Q: The target is RecX, a regulatory protein from Actinomycetes, and the sequence may be one domain of it.
Target: MPPAELPPEERYKKAKEICFDLLAVRARTQEELRQALRRKGFDEETSETLLGKLDRAGLVNDAEFAELWVKSRHTTQGLSRTALMAELRRKGVDDEVAAQAAGEVDRESEEQMARELVRKRLGSLGNVDEQTALRRLLGFLARKGYPQGLAYTVIKEELREYGAESTLLDDAVID
The binder is a 64-residue miniprotein.
Starting binder: MVSKSELRRLVLIALLQYRRSGRDINSPEAKAYVRRAVERYVGEEKYDEEEFEEAFEEIRAELQ

In silico complex, binder last:
Amino acid sequence: MPPAELPPEERYKKAKEICFDLLAVRARTQEELRQALRRKGFDEETSETLLGKLDRAGLVNDAEFAELWVKSRHTTQGLSRTALMAELRRKGVDDEVAAQAAGEVDRESEEQMARELVRKRLGSLGNVDEQTALRRLLGFLARKGYPQGLAYTVIKEELREYGAESTLLDDAVID
Amino acid sequence: MVSKSELRRLVLIALLQYRRSGRDINSPEAKAYVRRAVERYVGEEKYDEEEFEEAFEEIRAELQ
Repeated sequence: MPPAELPPEERYKKAKEICFDLLAVRARTQEELRQALRRKGFDEETSETLLGKLDRAGLVNDAEFAELWVKSRHTTQGLSRTALMAELRRKGVDDEVAAQAAGEVDRESEEQMARELVRKRLGSLGNVDEQTALRRLLGFLARKGYPQGLAYTVIKEELREYGAESTLLDDAVID
Repeated sequence: MVSKSELRRLVLIALLQYRRSGRDINSPEAKAYVRRAVERYVGEEKYDEEEFEEAFEEIRAELQ
């Protein structure tokens, strides 16, 4: 039965159960819950009343969501601050809140992550020339949201070190 | 330390599981069950006992 055909009390209770089921799976932003209720046909007044109650009960907290999201996604996926901001915006987190959370990844940590990503990826590229490696690594870091200038600098430095290490290893004399 | 919001979500999960198993969330045994379930989720991470008590009572009331 569509929510609009339910008595107001039953409508609110059904919306609440839907939100509880979603929260049981993972943390959600207010916008995620709002859109879920909209897709199920709930009116805005019911949704906003419920979301306000969930916020007051501490079950929804966009600032906390953003902080945990940034920590998790940067650590597991190596996303840049720019990519983390974009993800949070898509989840409906306010720009100021998203910027505050993404800012916890400082510039030095961001650069170090880019270097680690490149170094790990270099080990799996196989036998390709430098131009091909550069092109593939630039695309890889672009998908993680790293600015092209930073990515280029990091990749050139890592390729130089990788080549130097390979040369030293090749100089080993068995005889 | 487990955050207030994360702790409340874990209490919600445990209460829903308890109710879904056919047990009464208003029974004297519910709190102990929920506490054990939360402790399994958080492992060795610490949580605030007063926050747990508030979460349990408030969320149980919402599930009525």
Where on the target does this binder sit?

A: It sits on a surface made of several target helices and the loop G58 to N61. The middle is greasy, with F20, L23, A24 and L59. Around it lie acidic residues (E17, D21, E64) and basic ones (K16, K53). The binder covers this surface mainly with helix 1, from S5 to R20, helped by the end of helix 3, around I59 to L63, and by S3 in the leading loop. Structures and effects alike are calculated from models of the interface; none has been measured in an experiment.

Q: Trial 1 combines M1L, E57V and E62A. What do the old residues do, and how does the set fare?

A: The binder's M1 and E57 have no steady contact with the target. E62, on helix 3, does much more: it forms salt bridges with the target's K16 and K53, its backbone hydrogen-bonds to K16, and it lies against F20 and K53. The predicted effect is neutral, so the starting design remains the parent sequence. A62 keeps only faint contact with K16 and F20, while the binder's R9 gains a hydrogen bond to the backbone of A24. The E62 salt bridges may therefore add little here, though the other changes could be hiding a cost.

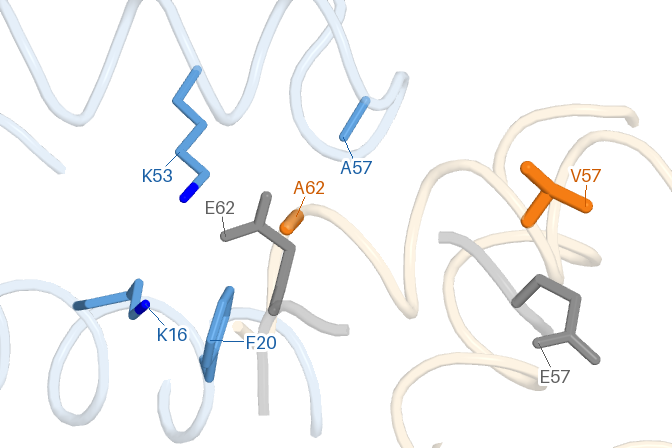
Close-up of E62A and E57V, with the old side chains in gray, the new ones in orange and the target's K16, F20, K53 and A57 in blue. Here and below, any dashes link polar atoms that lie close in one sampled model; the discussion ignores those that don't recur across predictions.

Q: Trial 2 pairs R19G with L63Y. What is at stake at those positions?

A: R19, late in helix 1, forms a salt bridge with the target's E17, and L63, near the end of helix 3, rests on F20. The calculation strongly disfavors the pair, and the parent sequence stands. The binder is modelled in a different pose, where neither G19 nor Y63 has a steady contact. Glycine has no side chain to replace the lost charge, which may contribute, but the two changes can't be separated.

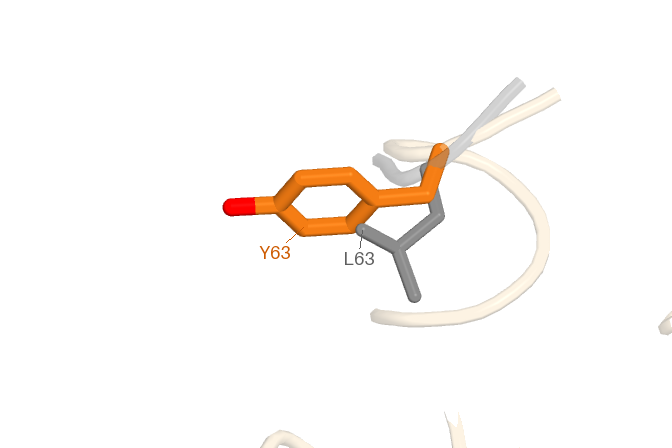
Close-up of L63Y, with the old binder laid onto the new pose; no target residue is close enough to be drawn.

Q: Trial 3 is E6V with R9Q, both on helix 1. What happens?

A: E6 only grazes the target's E64. R9 is busier: its side chain hydrogen-bonds to the backbone of L23 and lies along L23 and R26. This variant is expected to be a much weaker binder, and it is not carried forward. The model gives no trustworthy placement for it, so new contacts can't be read. Glutamine is shorter than arginine and uncharged, which may cost the R9 contacts, but E6V could also be to blame.

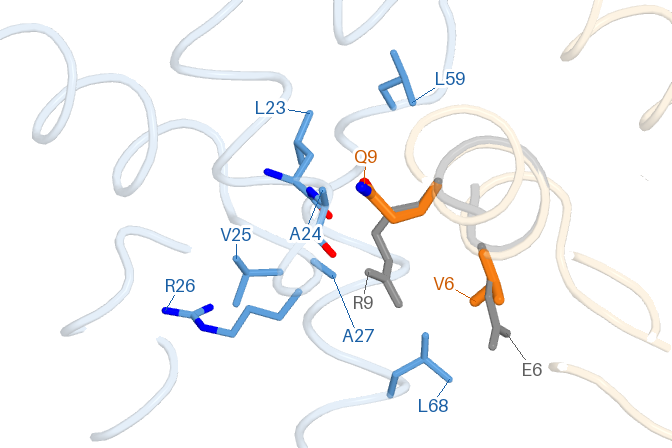
Close-up of R9Q and E6V, with the variant laid onto the earlier design's pose, near the target's L23, A24, V25, R26, A27, L59 and L68.

Q: Trial 4 is a single change, S5H. What does S5 do, and does histidine serve as well?

A: S5 opens helix 1, and its side chain hydrogen-bonds to the backbone of the target's G58 and to E64. By the calculation, histidine is neither favored nor disfavored, and the parent sequence is kept. H5 hydrogen-bonds to the backbone of L59 instead and spreads over L59, V60, N61 and E64. The larger ring's added contact may simply offset the hydrogen bonds that serine gives up.

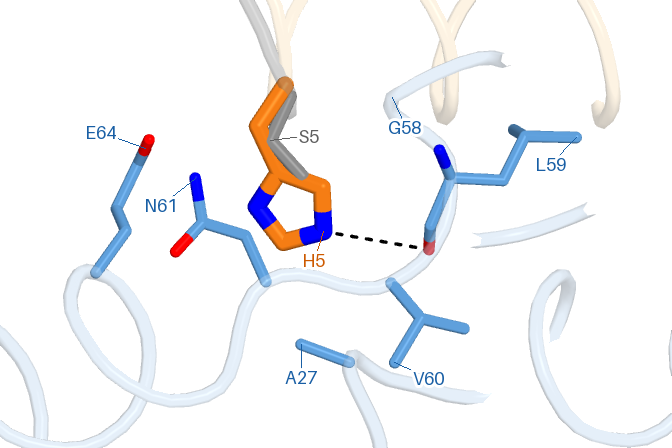
Close-up of S5H, beside the target's A27, G58, L59, V60, N61 and E64.

Q: Trial 5 makes three changes: S3N, R8K and R20K. What do they replace?

A: S3 hydrogen-bonds to the target's E64. R8 hydrogen-bonds through its side chain to the backbone of A57 and packs against G58, while R20 forms a salt bridge with D21. The predicted effect is strongly negative, so the set is dropped. No reliable pose emerges, and the contacts cannot explain why. Lysine keeps arginine's positive charge, so loss of charge is not an obvious reason, and no single change can be blamed.

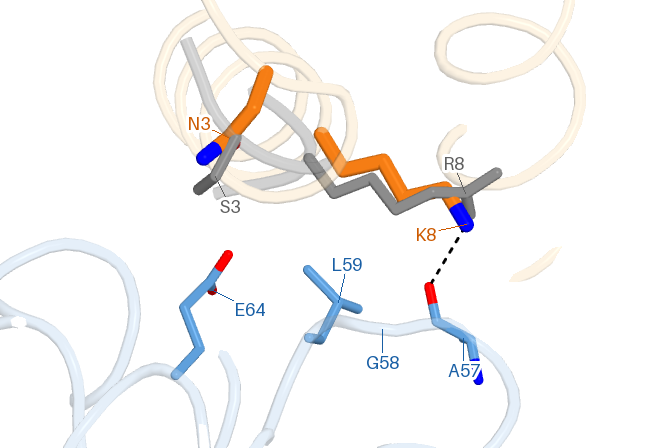
Close-up of R8K and S3N, near the target's A57, G58, L59 and E64.

Q: Trial 6 changes the end of the binder: I59V, L63M and Q64N. What happens there?

A: I59 packs on the target's L59, L63 packs on F20, and Q64 merely brushes K13. The calculation favors this set, which becomes the new parent sequence. V59 and M63 keep their predecessors' partners, while N64 has no steady contact. Elsewhere, the backbone of S5 gains a hydrogen bond to E64, and E62 loses its salt bridge and packing with K53. These contacts don't clearly explain the gain, which belongs to the three changes together.

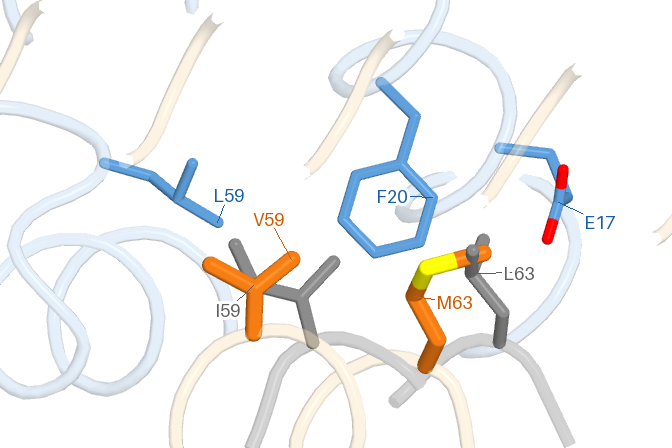
Close-up of L63M and I59V, against the target's E17, F20 and L59.

Q: Trial 7 tests M63T alone. What does it do to that contact?

A: M63 lies against the target's F20. With threonine there, the design is expected to be a weaker binder, so methionine stays. T63 scarcely reaches F20, the pose shifts, and V59 loses its packing on L59. Threonine is smaller and more polar than methionine, which probably leaves F20 poorly covered.

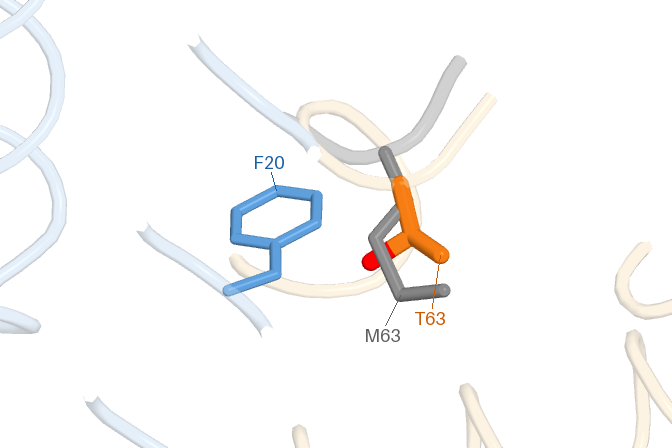
Close-up of M63T, beside the target's F20.

Q: Trial 8 is S3P with A55G. What do these two residues contribute beforehand?

A: S3 hydrogen-bonds to the target's E64 and packs on it, whereas A55, on helix 3, has no steady contact. The predicted effect is positive, and both changes enter the parent sequence. P3 packs on E64 and L68. The backbones of K4 and E6 each gain a hydrogen bond to E64, and R8 now also packs on A57. Proline's nonpolar ring may suit L68 better than serine does, but A55G's share is unknown.

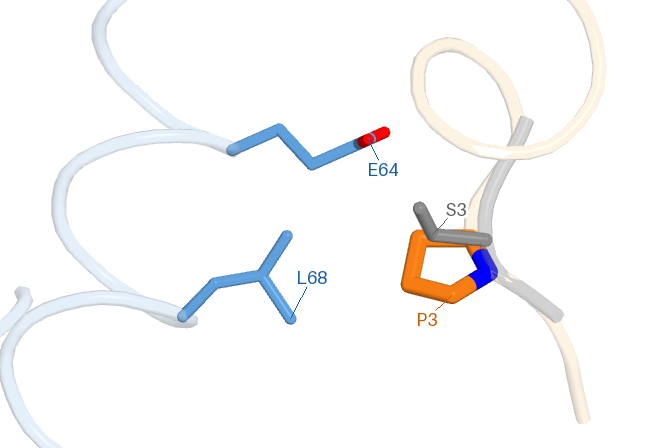
Close-up of S3P, near the target's E64 and L68.

Q: Trial 9 brings K4E, S5D and L16M, all on helix 1. What are they replacing?

A: The backbones of K4 and S5 hydrogen-bond to the target's E64, the S5 side chain hydrogen-bonds to the backbone of G58, and L16 packs on F20. The calculation sees no real difference overall, and the parent sequence stays. The pose does change, however: E4 and D5 have no steady contact, and M16 packs on A24 instead of F20. Two new acids close to E64 would be expected to repel it, which may be why the binder settles differently.

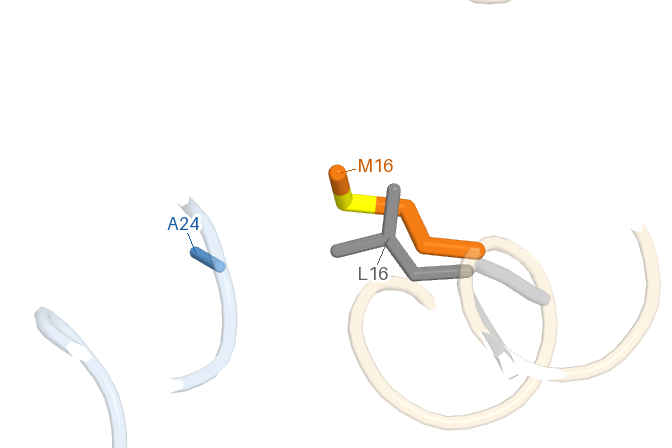
Close-up of L16M, with the old binder laid onto the new pose, near the target's A24.

Q: Trial 10 joins R9T to I13W. What do those residues hold?

A: R9 hydrogen-bonds to the backbone of the target's L23 and packs on L23, R26 and A27, and I13 packs on A24. The calculation disfavors the pair by a wide margin, so it goes no further. In a different pose, T9 touches F20, and W13 packs on F20, L23, L54 and L59. Tryptophan is much bulkier than isoleucine and may not fit the original arrangement, though losing R9 could matter as much. More greasy contact does not rescue the prediction.

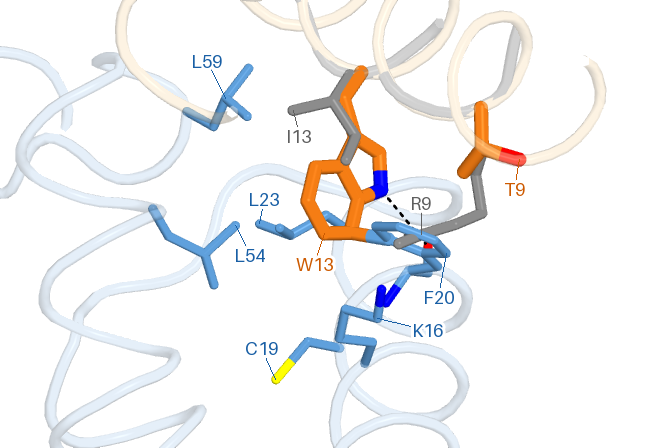
Close-up of R9T and I13W, with the old binder laid onto the new pose, near the target's K16, C19, F20, L23, L54 and L59.

Q: Trial 11 is R8L, I13V and E58Q. How do the contacts stand before and after?

A: R8 hydrogen-bonds to the backbone of the target's A57 and packs on A57 and G58, I13 packs on A24, and E58 grazes R56 and A57. The set comes out level with the parent sequence, which is retained. L8 still packs on G58, V13 on A24, and Q58 now packs on A57. E62 moves its packing from F20 to K53. Valine is nonpolar like isoleucine, so it can plausibly do the same job against A24.

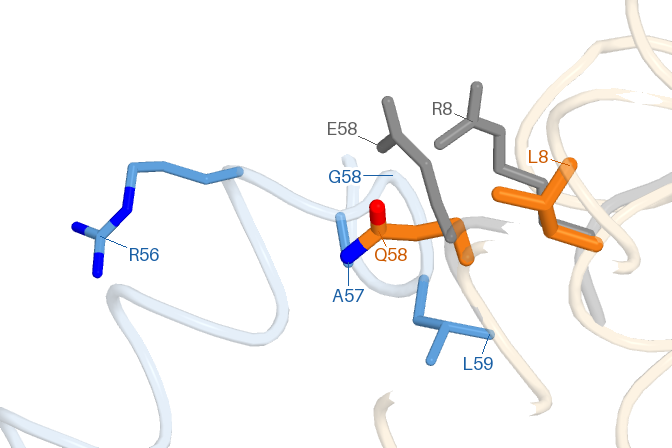
Close-up of R8L and E58Q, beside the target's R56, A57, G58 and L59.

Q: Trial 12 is R9K, I13L and E62L. What is being exchanged?

A: R9 holds the backbone of the target's L23 and packs on L23, R26 and A27, and I13 packs on A24. E62 forms a salt bridge with K16, hydrogen-bonds to it through its backbone, and packs on F20. The set is expected to be a weaker binder and is not adopted. K9 only skims L59, and L13 has slight contact with A24. L62 keeps the backbone hydrogen bond and packs on F20 and K53. Lysine keeps the charge of R9 but not its contacts, so charge alone may not be enough there; the other two changes leave that uncertain.

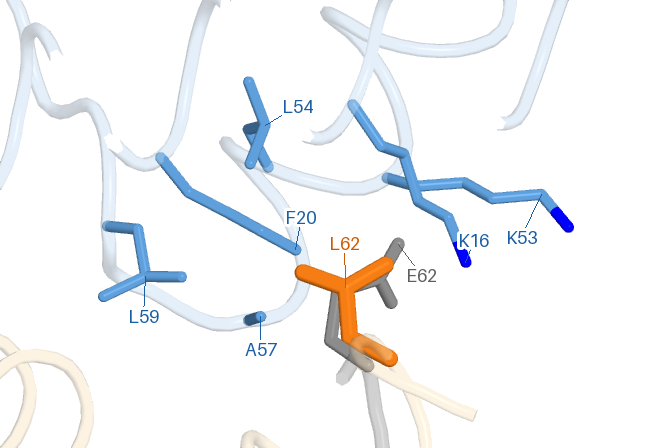
Close-up of E62L, near the target's K16, F20, K53, L54, A57 and L59.

Q: Trial 13 is E6N, R9F and R19K. What do these positions do?

A: The backbone of E6 hydrogen-bonds to the target's E64, R9 makes its usual contacts with L23, R26 and A27, and R19 forms a salt bridge with E17. The predicted effect is heavily negative, leaving the parent sequence in place. The pose is different: N6 hydrogen-bonds to K16, F9 packs on F20, and K19 touches nothing steadily. Phenylalanine cannot supply arginine's charge or hydrogen bonds, a likely part of the trouble, but the trial doesn't isolate it.

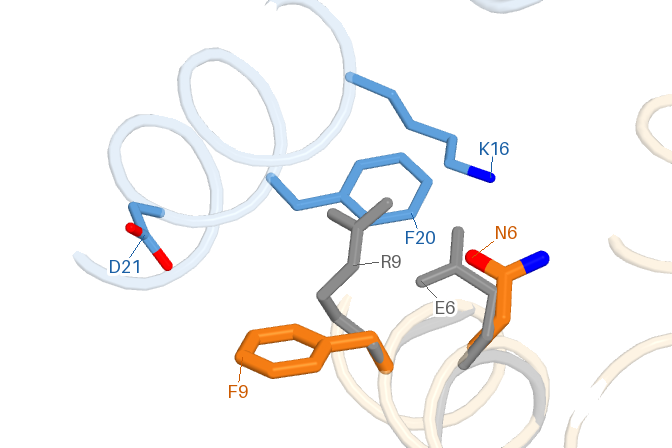
Close-up of R9F and E6N, with the old binder laid onto the new pose, near the target's K16, F20 and D21.

Q: Trial 14 returns to position 5 with S5L alone. What changes?

A: S5 hydrogen-bonds through its side chain to the backbone of the target's G58 and through its own backbone to E64. The calculation favors leucine, and S5L joins the parent sequence. L5 packs on L59, V60, E64, F65 and L68 and keeps the backbone hydrogen bond to E64. R20 gains a salt bridge with E17, while P3, K4 and E6 lose their contacts with E64. Leucine's larger nonpolar side chain probably suits this greasy patch better than small, polar serine.

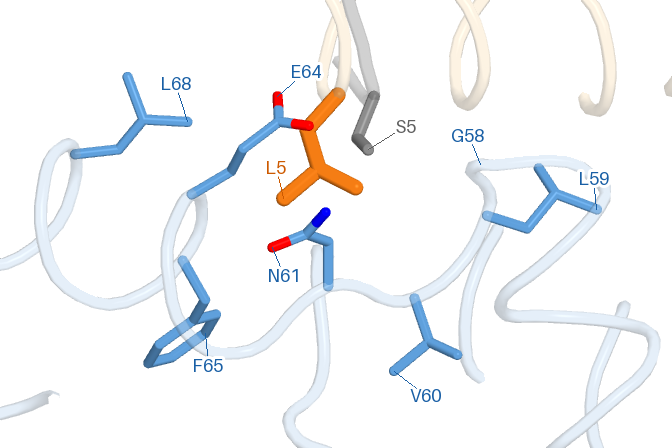
Close-up of S5L, against the target's G58, L59, V60, N61, E64, F65 and L68.

Q: Trial 15 combines P3I and R19I. What do the old residues touch now?

A: P3 packs on the target's L68, and R19 forms a salt bridge with E17. The two changes leave the prediction about where it was, so the parent sequence is unchanged. I3 still packs on L68, but I19 has no steady contact. E62 gains a hydrogen bond to Y12, and L5 loses its packing on L68. Isoleucine, also nonpolar, can apparently cover L68 too, and the R19 salt bridge may be dispensable in this setting.

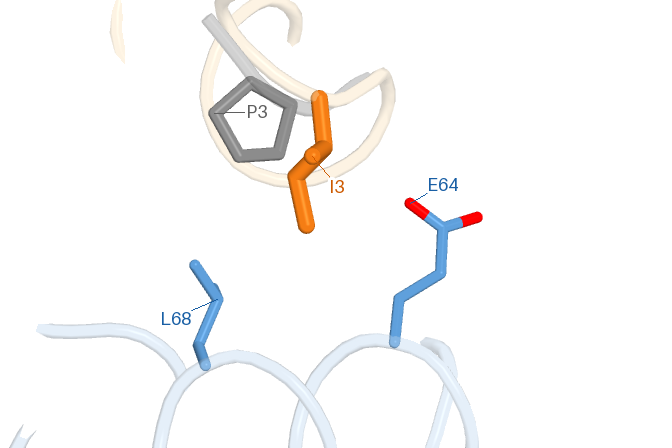
Close-up of P3I, near the target's E64 and L68.

Q: Trial 16 tries R8L by itself. Is arginine needed there?

A: R8 hydrogen-bonds to the backbone of the target's A57 and packs on A57 and G58. Replacing it has almost no predicted effect, and arginine stays. L8 packs on G58, while the binder's E58 picks up packing on A57. That new contact may make up for the lost hydrogen bond.

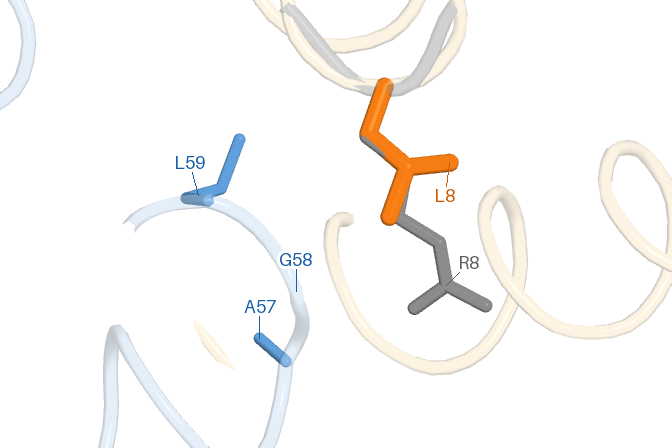
Close-up of R8L, beside the target's A57, G58 and L59.

Q: Trial 17 is L16T with E62D. What do they put at risk?

A: L16 packs on the target's F20. E62 packs on K16 and F20, and its backbone hydrogen-bonds to K16. The pair is disfavored by the calculation, and the parent sequence remains. T16 has no steady contact. D62 keeps the backbone hydrogen bond but packs on A57 instead, and both R19 and R20 lose their salt bridges with E17. Threonine is smaller and more polar than leucine, so F20 is probably less well covered, though E62D may share the blame.

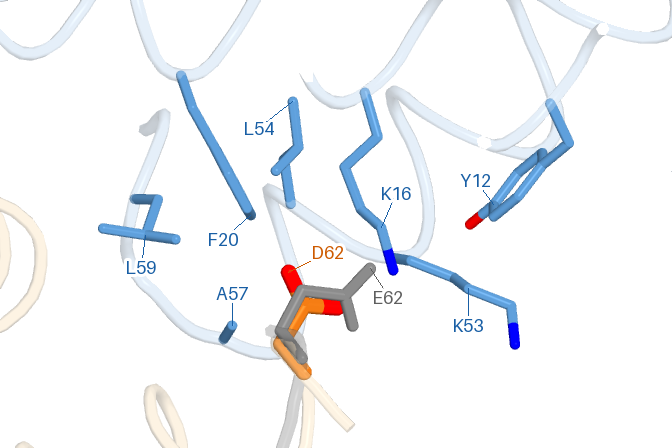
Close-up of E62D, near the target's Y12, K16, F20, K53, L54, A57 and L59.

Q: Which design is the overall best, then?

A: It is the parent sequence set by trial 14, carrying S3P, S5L, A55G, I59V, L63M and Q64N. It is predicted to be a far stronger binder than the starting design, with a confidently modelled interface.
Final binder: MVPKLELRRLVLIALLQYRRSGRDINSPEAKAYVRRAVERYVGEEKYDEEEFEEGFEEVRAEMN

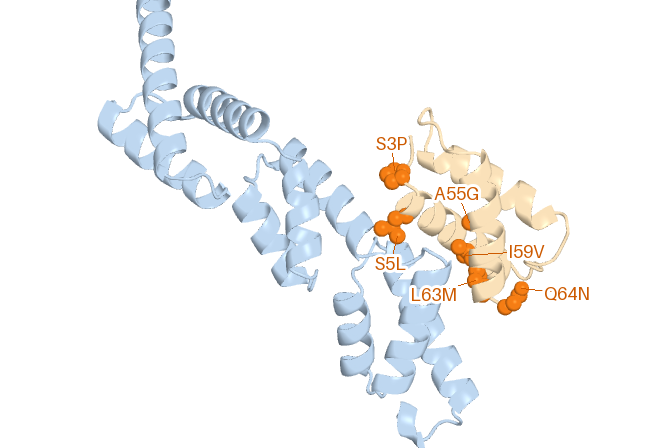
The whole final complex, with the target in pale blue, the binder in pale orange and the side chains that differ from the start as orange spheres.

Q: What does this target want from a binder?

A: The predictions favor a greasy helix face with charged residues at its edges. Position 5 gives the clearest lesson: leucine, tested alone, improves on serine over L59, V60, F65 and L68, while histidine only matches it. Position 63 needs a sizeable nonpolar side chain on F20; methionine serves, and threonine alone is worse. Leucine at 16 also covers F20, and threonine there appears in a disfavored pair. Position 3 seems to suit a nonpolar residue facing L68, either proline or isoleucine, though neither was tested alone.

At position 13, isoleucine or valine fits against A24, while tryptophan appears only in a strongly disfavored pair. Arginine at 9 looks valuable for its hold on L23, R26 and A27: every set that replaces it, with Q, T, K or F, is predicted to be worse, but always alongside other changes. R19 and R20 face the acidic E17 and D21, where positive charge makes sense, yet R19I came at no predicted cost in its pair. Position 8 is tolerant, since leucine matches arginine. At 62, losing the acid carries no clear penalty in one set, so its salt bridges look helpful at most.

What to avoid, then, is a small or polar residue facing F20, and any casual replacement of R9.